Side-chain replacements in an antibody Fv against an actinomycete cupin

The target was a cupin from Actinomycetes, a member of a family known for its β-barrel fold. The sequence used may represent a single domain of the protein.

Target sequence: MTRVRRLADVDVPVEALPSDEVVAGAPAAGTVALATIGGAEVGLWRMTEGTATDVEVDEAFVVLSGRATIRFAGGEAIEIASGDLVTLVAGERTEWTVHEALTKLYVA

Starting Fv: VH: QVQLVQSGAEVKKPGSSVKVSCKASGGIFEQYVIHWVRQAPGQGLEWIGRIQIQLDETNYNQKFKGRATITADKSTSTAYMELSSLRSEDTAVYYCARGQLHLRLPLDYWGQGTLVTVSS VL: QIQLTQSPSSLSASVGDRVTITCSASSSIRNLYWYQQKPGKAPKAWIYYASNLESGVPSRFSGSGSGTDYTLTISSLQPEDFATYYCQQSEGFLSTFGGGTKVEIK

Predicted complex (target, then binder):
């Protein structure tokens, strides 16, 4: 187990999202797992500019870079950017609009 | 797009070992979690274990701990499952299946299955 | 390890019938998945997070439940729904499958 990770040195390769999730643009996403602790996974997730739908998992994350709007099925919308801590509940249906390619550090 | 292709059928004697391969194509192999699931003739699905490729972390069904070893080779995009000390009740079709990081989705792509027959 | 108990183990029903399959967990789980398997084929992902249909799954299928008790319902059974259905959970990176429910069409 590597004790120290220099997150600036961690690449997060991305792939085009499945077409049935894409609402606008050509967003791509990817994930890098960094550690596991207490039954949770710690990792980086990246999504490029575009709009896509998702079904969420229980997680907390911190935005490391980029900007997005998350719209929830119940009508709530939130704007997120670097430094923001966000919590998500499993089963929530969302729409992510990524305005600047976003990287988040997550625990799920 | 994602495809999992498994090695061919095997006939083994009791007490021996088998190693089944699962070659992935499409997608980013390092972002996969490869699960191994078996199904004895006429029986249900039985989870053997998984490997999270990036961290090389494995988790096993307690029933198979000590007999099953799951590994992956990133350079060939291939996962392996080795089962030792084979018995007749290990006769089954062995599947590999892809899960994703971030615990988001079910096992969405499955290999074709590998029949392992254990007989004397 | 969390045990999943499916009920019934098999059933026969007529085209058009409403069919309900249950999956009970030995302790609370966060997410439950359903798979359809036809003879001689690998399983197909069918329902995720208890209630979300995979792409291409007919709308006559639905899933519900939380905690320990989950159901898969077919509102109007069709001949192509002949299959075995399995539930699955993955708490703490350890997965289990239910024993399966074989659905036969009369």
């Amino acid at each position: 187990m590597t004790r120290v990770r220099r997150l600036a040195d961690v690449d997060v390769p991305v792939e085009a999202l499945p077409s049935d999730e894409v609402v606008a643009g050509a967003p791509a996403a990817g994930t890098v797992a960094l550690a596991t602790i207490g039954g949770a996974e710690v990792g980086l997730w990246r999504m490029t500019e575009g709009t896509a739908t998702d079904v969420e998992v229980d997680e907390a994350f911190v935005v490391l870079s980029g900007r997005a709007t998350i719209r929830f099925a119940g009508g709530e919308a939130i704007e997120i950017a670097s430094g923001d801590l966000v919590t998500l509940v499993a089963g929530e249906r969302t729409e992510w609009t990524v305005h600047e390619a976003l990287t988040k550090l997550y625990v799920a | 797009q994602v495809q999992l292709v498994q090695s061919g059928a095997e006939v083994k004697k009791p007490g021996s070992s088998v190693k089944v391969s699962c070659k992935a194509s499409g997608g980013i192999f390092e972002q996969y979690v490869i699960h191994w699931v078996r199904q004895a003739p006429g029986q249900g699905l039985e989870w053997i274990g998984r490997i999270q490729i990036q961290l090389d972390e494995t988790n096993y069904n307690q029933k198979f701990k000590g007999r099953a070893t799951i590994t992956a080779d990133k350079s060939t995009s291939t996962a392996y499952m080795e089962l030792s000390s084979l018995r007749s009740e290990d006769t089954a079709v062995y599947y590999c299946a892809r899960g994703q990081l971030h615990l988001r989705l079910p096992l969405d792509y499955w290999g074709q299955g590998t029949l392992v027959t254990v007989s004397s | 390890q969390i045990q999943l108990t499916q009920s019934p183990s098999s059933l026969s029903a007529s085209v058009g019938d409403r069919v309900t399959i249950t999956c009970s967990a030995s302790s609370s789980i966060r997410n439950l998945y359903w798979y359809q398997q036809k003879p001689g084929k690998a399983p197909k992902a069918w329902i995720y997070y208890a209630s979300n249909l995979e792409s291409g799954v007919p709308s006559r299928f639905s899933g519900s439940g939380s905690g320990t008790d989950y159901t898969l319902t077919i509102s109007s059974l069709q001949p192509e729904d002949f299959a075995t259905y399995y539930c699955q959970q993955s708490e703490g990176f350890l997965s289990t499958f239910g024993g399966g429910t074989k659905v036969e069409i009369k």

The site lay mainly on β-strands. The heavy-chain variable domain (VH) covered target residues G30 to T36, reached E41, W45, E59 and Y106, and touched a loop at P13 and E15. The light-chain variable domain (VL) met the target around G39, V55 and R93. Numbering is sequential along each chain and follows no antibody scheme.

All structures and binding outcomes were computed rather than measured. Each variant was made from the running best, initially the starting Fv, and compared with it.

1. Our model estimated that VH H102->Y left binding about the same. In CDR-H3, the histidine packed against target W45, E59 and Y106, hydrogen-bonded to E59, and bonded through its backbone to E41. Tyrosine preserved all of this, adding contact with target A108 and a hydrogen bond to K104. Either polar ring apparently suited the site, and histidine was retained.

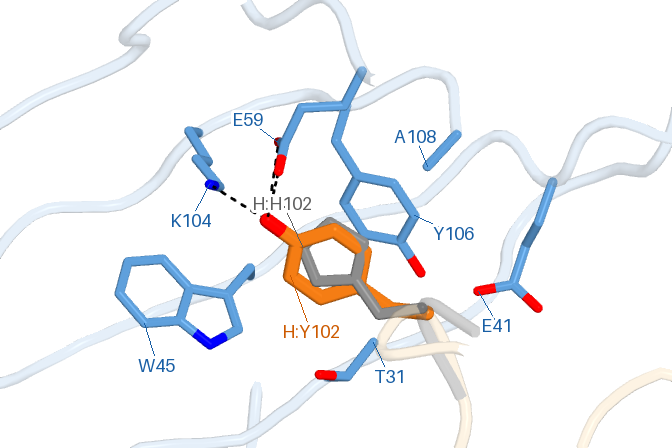
VH H102->Y, with the old side chain in gray, the new in orange, and target residues including W45, E59, K104 and Y106 in blue. In every panel, a dashed line is a polar contact in that particular model; some don't hold up in repeat predictions, and the text doesn't count them.

2. Of the running best and the VH Q52->L variant, the better predicted binder was the variant. The CDR-H2 glutamine had only grazed target A33 and E41, whereas leucine settled against A33. A nonpolar side chain probably covered the alanine methyl group better than an amide without a hydrogen-bonding partner. The replacement was carried forward.

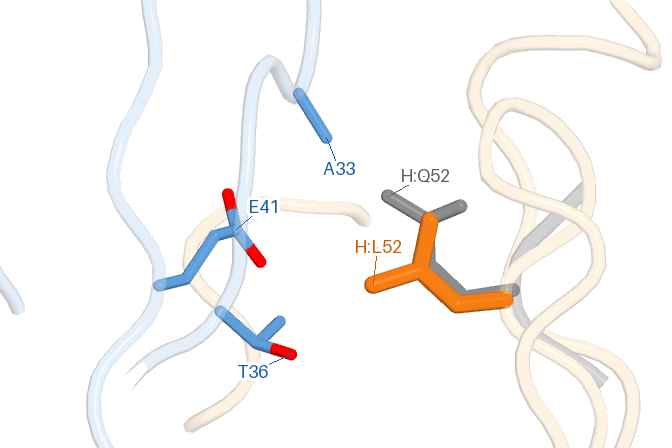
VH Q52->L beside target A33, T36 and E41.

3. Put simply, VH L101->V was predicted to leave the Fv sticking about as tightly as before. This CDR-H3 leucine lay across target T31, V32, A33 and E41, while the shorter valine reached only T31 and A33. The extra reach seemed to matter little, and the running best was unchanged.

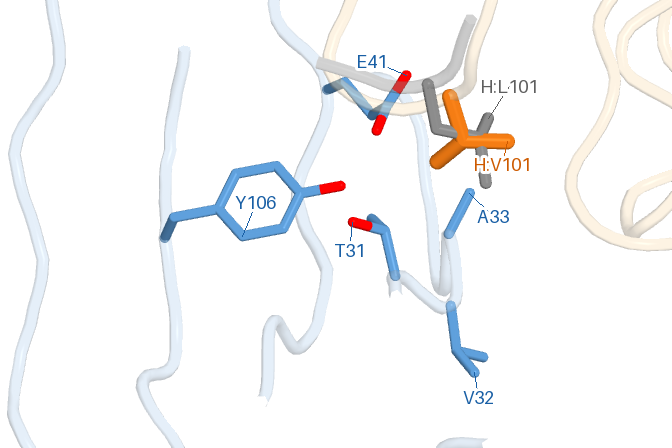
VH L101->V with target T31, V32, A33 and E41.

4. Adding VL N31->Y was expected to make binding tighter. The CDR-L1 asparagine scarcely reached target A90. Tyrosine rested against both V57 and A90 and hydrogen-bonded to the backbone of target D58. The gain plausibly came from a ring that spanned two nonpolar side chains while offering its hydroxyl to the main chain. This variant became the running best.

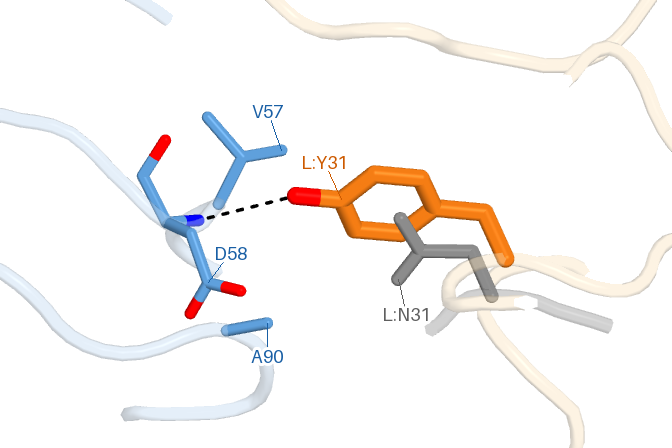
VL N31->Y with target V57, D58 and A90.

5. VL F93->L appeared in the model to have little effect on binding. The CDR-L3 phenylalanine covered target T36, G39 and A40, and leucine kept the first two contacts. A smaller hydrophobic group seemed sufficient but offered no advantage, so phenylalanine stayed.

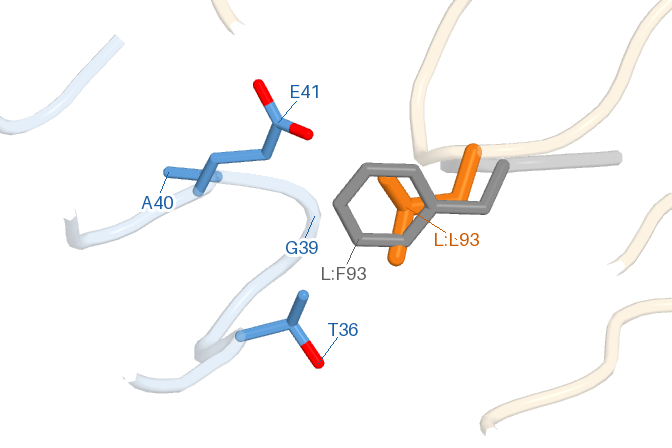
VL F93->L near target T36, G39 and A40.

6. Our model estimated that VH Q31->Y diminished binding. In CDR-H1, glutamine lay against target T31 and hydrogen-bonded to the backbone of both P13 and T31. Tyrosine exchanged these interactions for contact with target G30. The rigid ring presumably could not place a polar group where the flexible glutamine had, and the replacement was dropped.

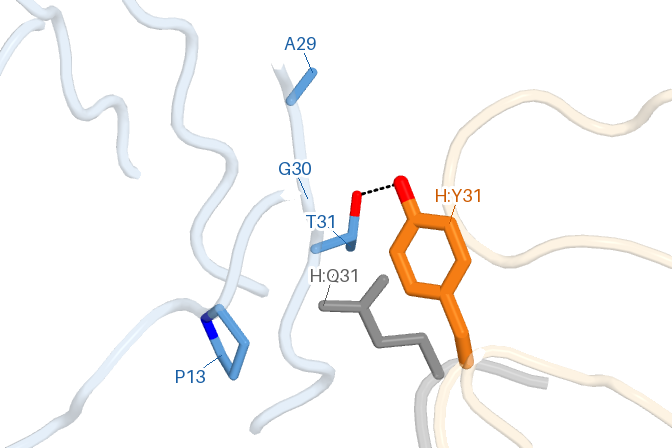
VH Q31->Y with target P13, G30 and T31.

7. Between the running best and the VH L103->K variant, the prediction favored the variant. The CDR-H3 leucine had made only glancing contact with target D54 and V57. Lysine formed salt bridges with target D54 and E56, and neighboring VH R104 gained contact with target V57. A positive charge probably complemented this acidic patch as a hydrocarbon could not. Lysine was carried forward.

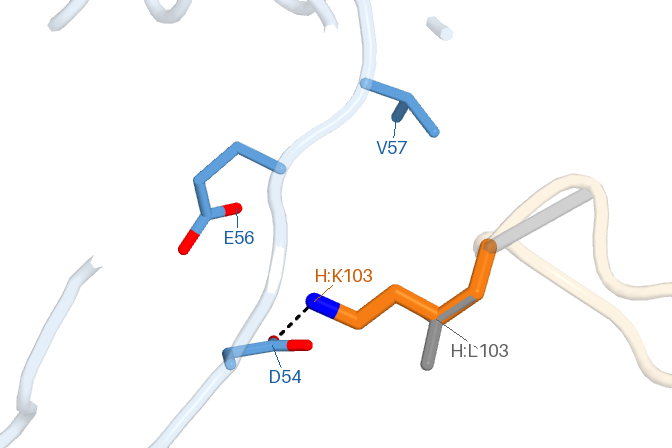
VH L103->K with target D54, E56 and V57.

8. In short, VH L101->T left the modelled grip on the target much as it was. Leucine had touched target T31, A33 and E41, whereas threonine hydrogen-bonded to T31 and still met E41. VH R104 lost its contact with target V57. The new bond may have offset the lost packing, or the position may simply have been tolerant. Leucine remained.

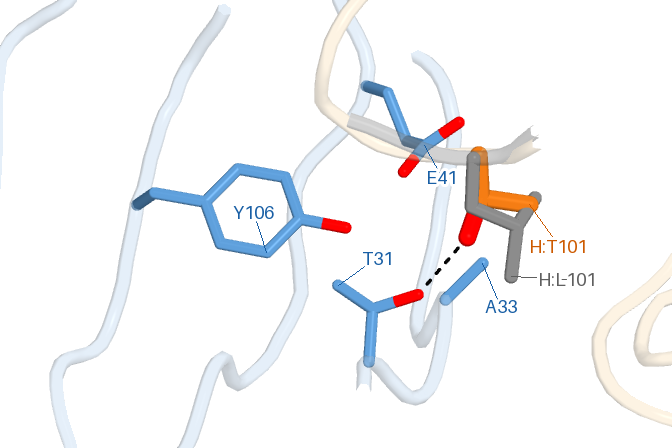
VH L101->T beside target T31, A33 and E41.

9. Introducing VH L55->I was expected to make no real difference to binding. The CDR-H2 leucine ran along target A33, L34 and A35, and its isomer kept L34 and A35. Moving the branch point apparently preserved enough nonpolar contact with this strand. The running best stood.

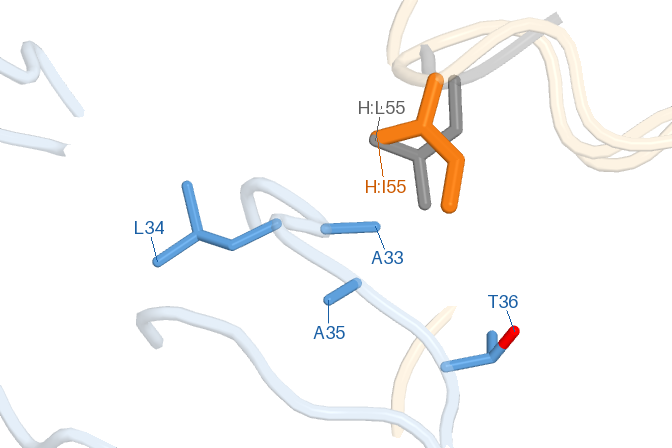
VH L55->I along target A33, L34 and A35.

10. VH H102->N appeared to impair predicted binding. Asparagine kept the backbone hydrogen bond to target E41 and the contact with Y106, and also touched T31. However, it lost target W45 and E59, including the hydrogen bond to E59, while VH R104 slipped away from target V57. A small amide probably could not fill the space that histidine or tyrosine occupied. Histidine was kept.

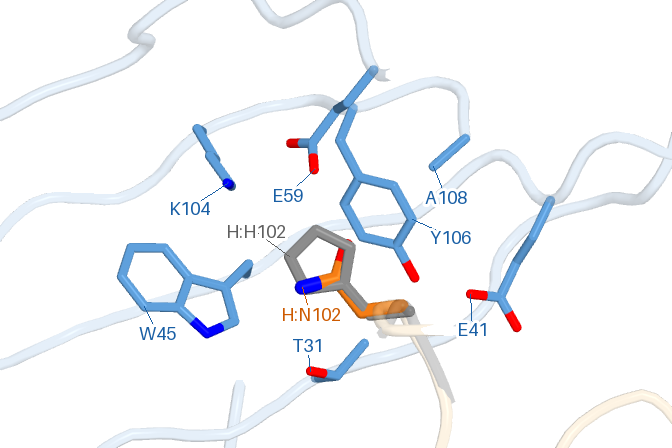
VH H102->N among target T31, E41, W45, E59 and Y106.

11. Our model estimated that VL N52->D did not appreciably change binding. The CDR-L2 asparagine touched target V55 and hydrogen-bonded to R93. Aspartate formed a salt bridge with R93 but gave up V55. The lost contact and the cost of desolvating a charge may have cancelled any benefit, and the variant was not adopted.

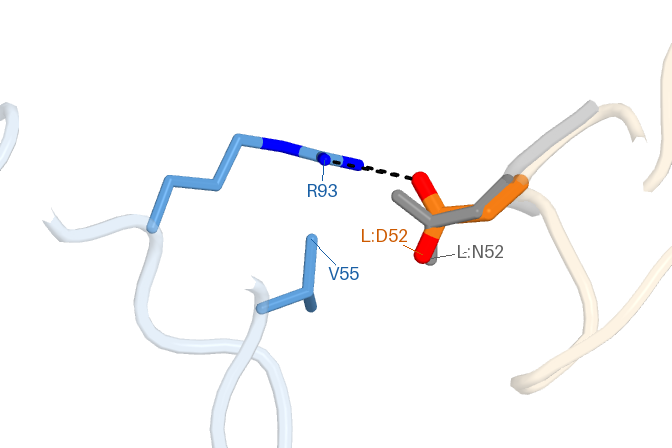
VL N52->D with target V55 and R93.

12. Of the running best and the VH H102->V variant, the running best was by far the better predicted binder. Valine retained only the backbone bond to target E41 and the contact with Y106, losing W45 and E59. Elsewhere, VH Q54 gained a hydrogen bond to the backbone of target T31, and VH R104 lost target V57. Short, branched and nonpolar, valine offered neither a ring nor a side-chain hydrogen bond, which may explain why it cost more than asparagine. It was discarded.

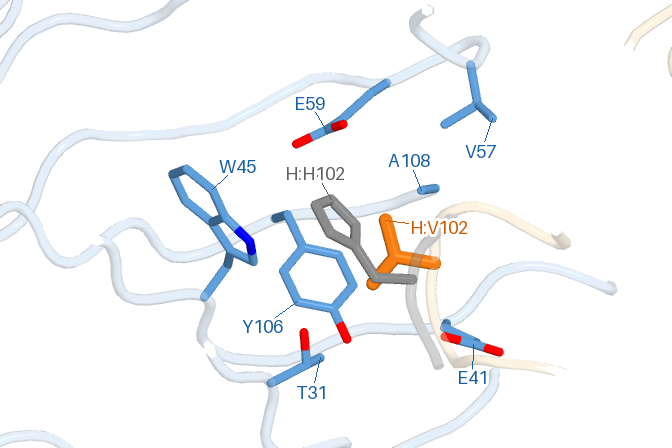
VH H102->V among target E41, W45, E59 and Y106.

13. Put simply, the Fv with VL N52->L was computed to hold the target about as well as before. Leucine maintained the contact with target V55 but could not hydrogen-bond to R93. Together with the aspartate result, this suggested that neither interaction was indispensable. Asparagine stayed.

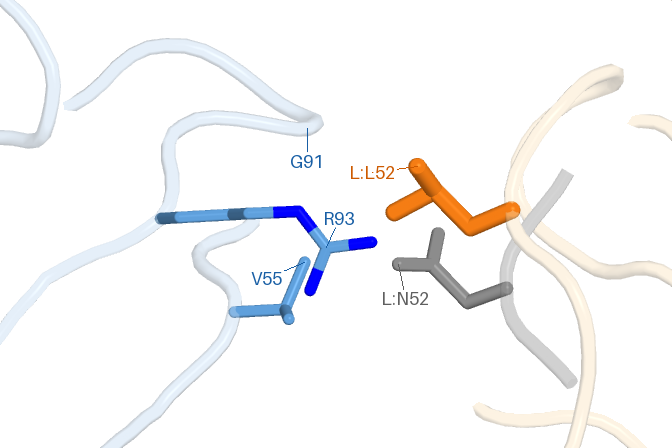
VL N52->L near target V55, G91 and R93.

14. Adding VH G27->S was expected to leave binding essentially unaltered. Both residues merely brushed target E15 from CDR-H1. Hydrogen bonds appeared elsewhere, from VH Y32 to target E15 and from VH H102 to target K104, but the contacts did not explain why these brought no benefit. Glycine was retained.

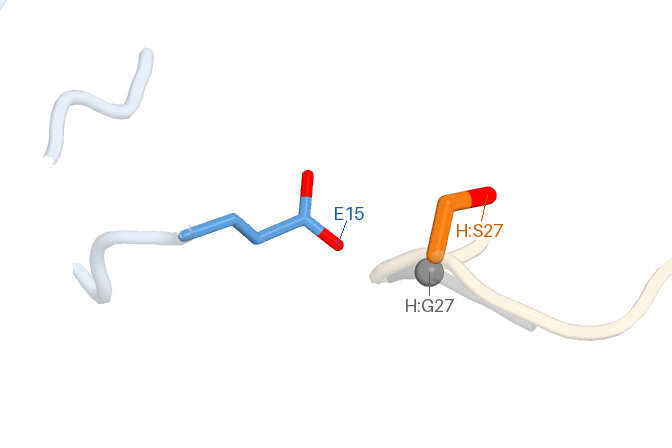
VH G27->S beside target E15.

15. VH L55->H appeared in the model to weaken binding. Histidine touched target A33 and hydrogen-bonded to its backbone, but lost leucine's contacts with L34 and A35. VH H102 also gained a hydrogen bond to target K104. Since isoleucine had kept L34 and A35 without penalty, nonpolar coverage there probably mattered more than the added bonds. Leucine remained.

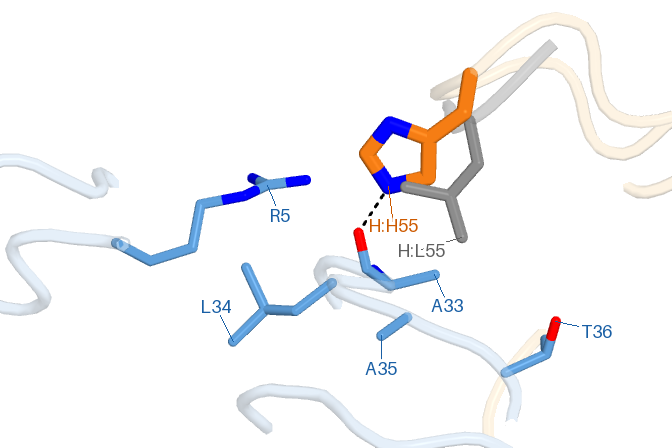
VH L55->H along target A33, L34 and A35.

16. Our model estimated that VH I28->N made little difference to binding. The CDR-H1 isoleucine leaned on target P13 and E15, whereas asparagine found no lasting partner, and VH Q31 lost its bond to the backbone of target P13. That loop therefore seemed to contribute little. The running best was unchanged.

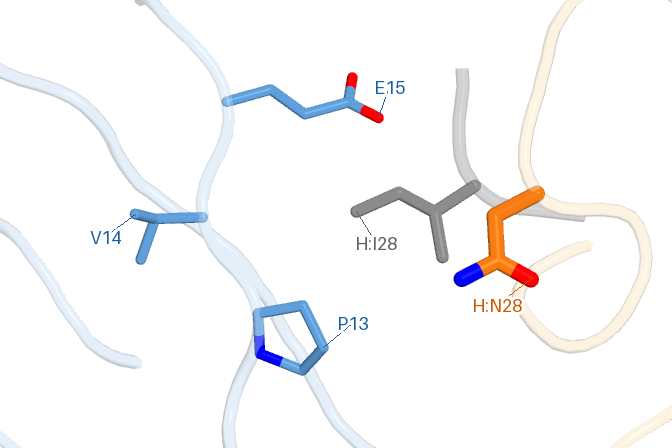
VH I28->N with target P13, V14 and E15.

17. Of the running best and the VL Y48->L variant, neither was clearly the better predicted binder. This framework tyrosine only skimmed target V55, and leucine made no stable contact, so there was probably little to lose. VH R104 again parted from target V57, suggesting that this contact too was minor. Tyrosine was kept.

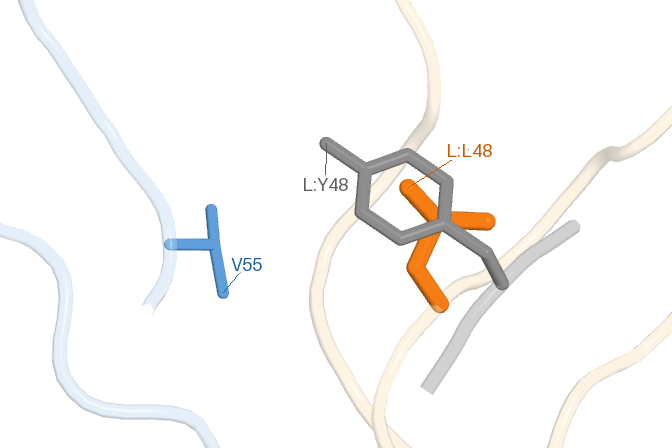
VL Y48->L near target V55.

18. In short, VH Q54->D was predicted to leave the Fv sticking much as before. The CDR-H2 glutamine lay against target V32 and A33, while aspartate instead hydrogen-bonded to the A33 backbone. The exchange seemed roughly even, and glutamine stayed.

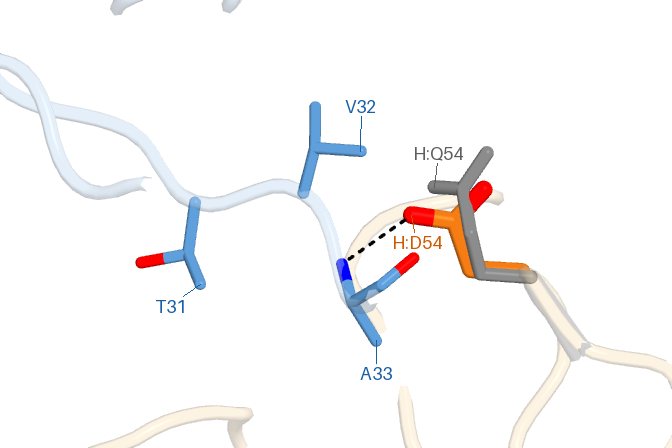
VH Q54->D with target T31, V32 and A33.

The best design overall carried VH Q52->L / VH L103->K / VL N31->Y. It ranked far above the starting Fv in predicted binding, and its interface was modelled with confidence.

Final Fv: VH: QVQLVQSGAEVKKPGSSVKVSCKASGGIFEQYVIHWVRQAPGQGLEWIGRILIQLDETNYNQKFKGRATITADKSTSTAYMELSSLRSEDTAVYYCARGQLHKRLPLDYWGQGTLVTVSS VL: QIQLTQSPSSLSASVGDRVTITCSASSSIRYLYWYQQKPGKAPKAWIYYASNLESGVPSRFSGSGSGTDYTLTISSLQPEDFATYYCQQSEGFLSTFGGGTKVEIK

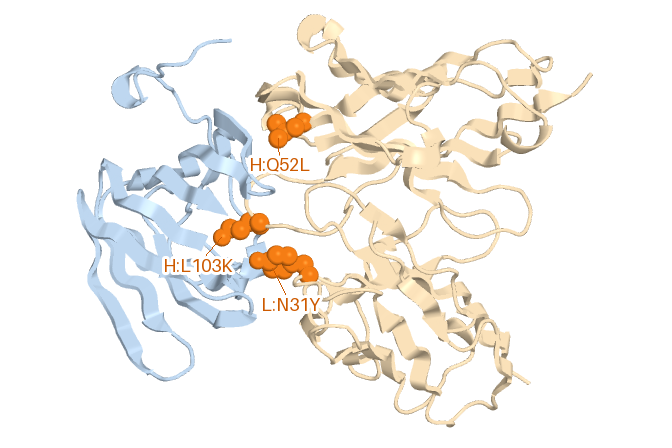
The whole final complex, with the target in pale blue, the Fv in pale orange, and the side chains that differ from the start as orange spheres.

Against this target, the predictions favored a polar ring, histidine or tyrosine, at VH 102, lying against target W45 and Y106 and hydrogen-bonding to E59. Beside it, they favored a positive lysine at VH 103 for target D54 and E56. The target strand from A33 to A35 was best served by aliphatic side chains, with leucine at VH 52 and leucine or isoleucine at VH 55. Glutamine at VH 31 suited the target backbone at T31, while tyrosine at VL 31 covered target V57 and A90 and bonded to the D58 backbone.

The final model also paired VH E57 with target T36, VH R104 with the backbone of target G39 and A108, VL R30 with target D58, and VL S55 with target D20, although none of these positions was varied. VH 27, 28, 54 and 101 and VL 48, 52 and 93 tolerated the replacements tried. The predictions disfavored asparagine and especially valine at VH 102, tyrosine at VH 31, and histidine at VH 55.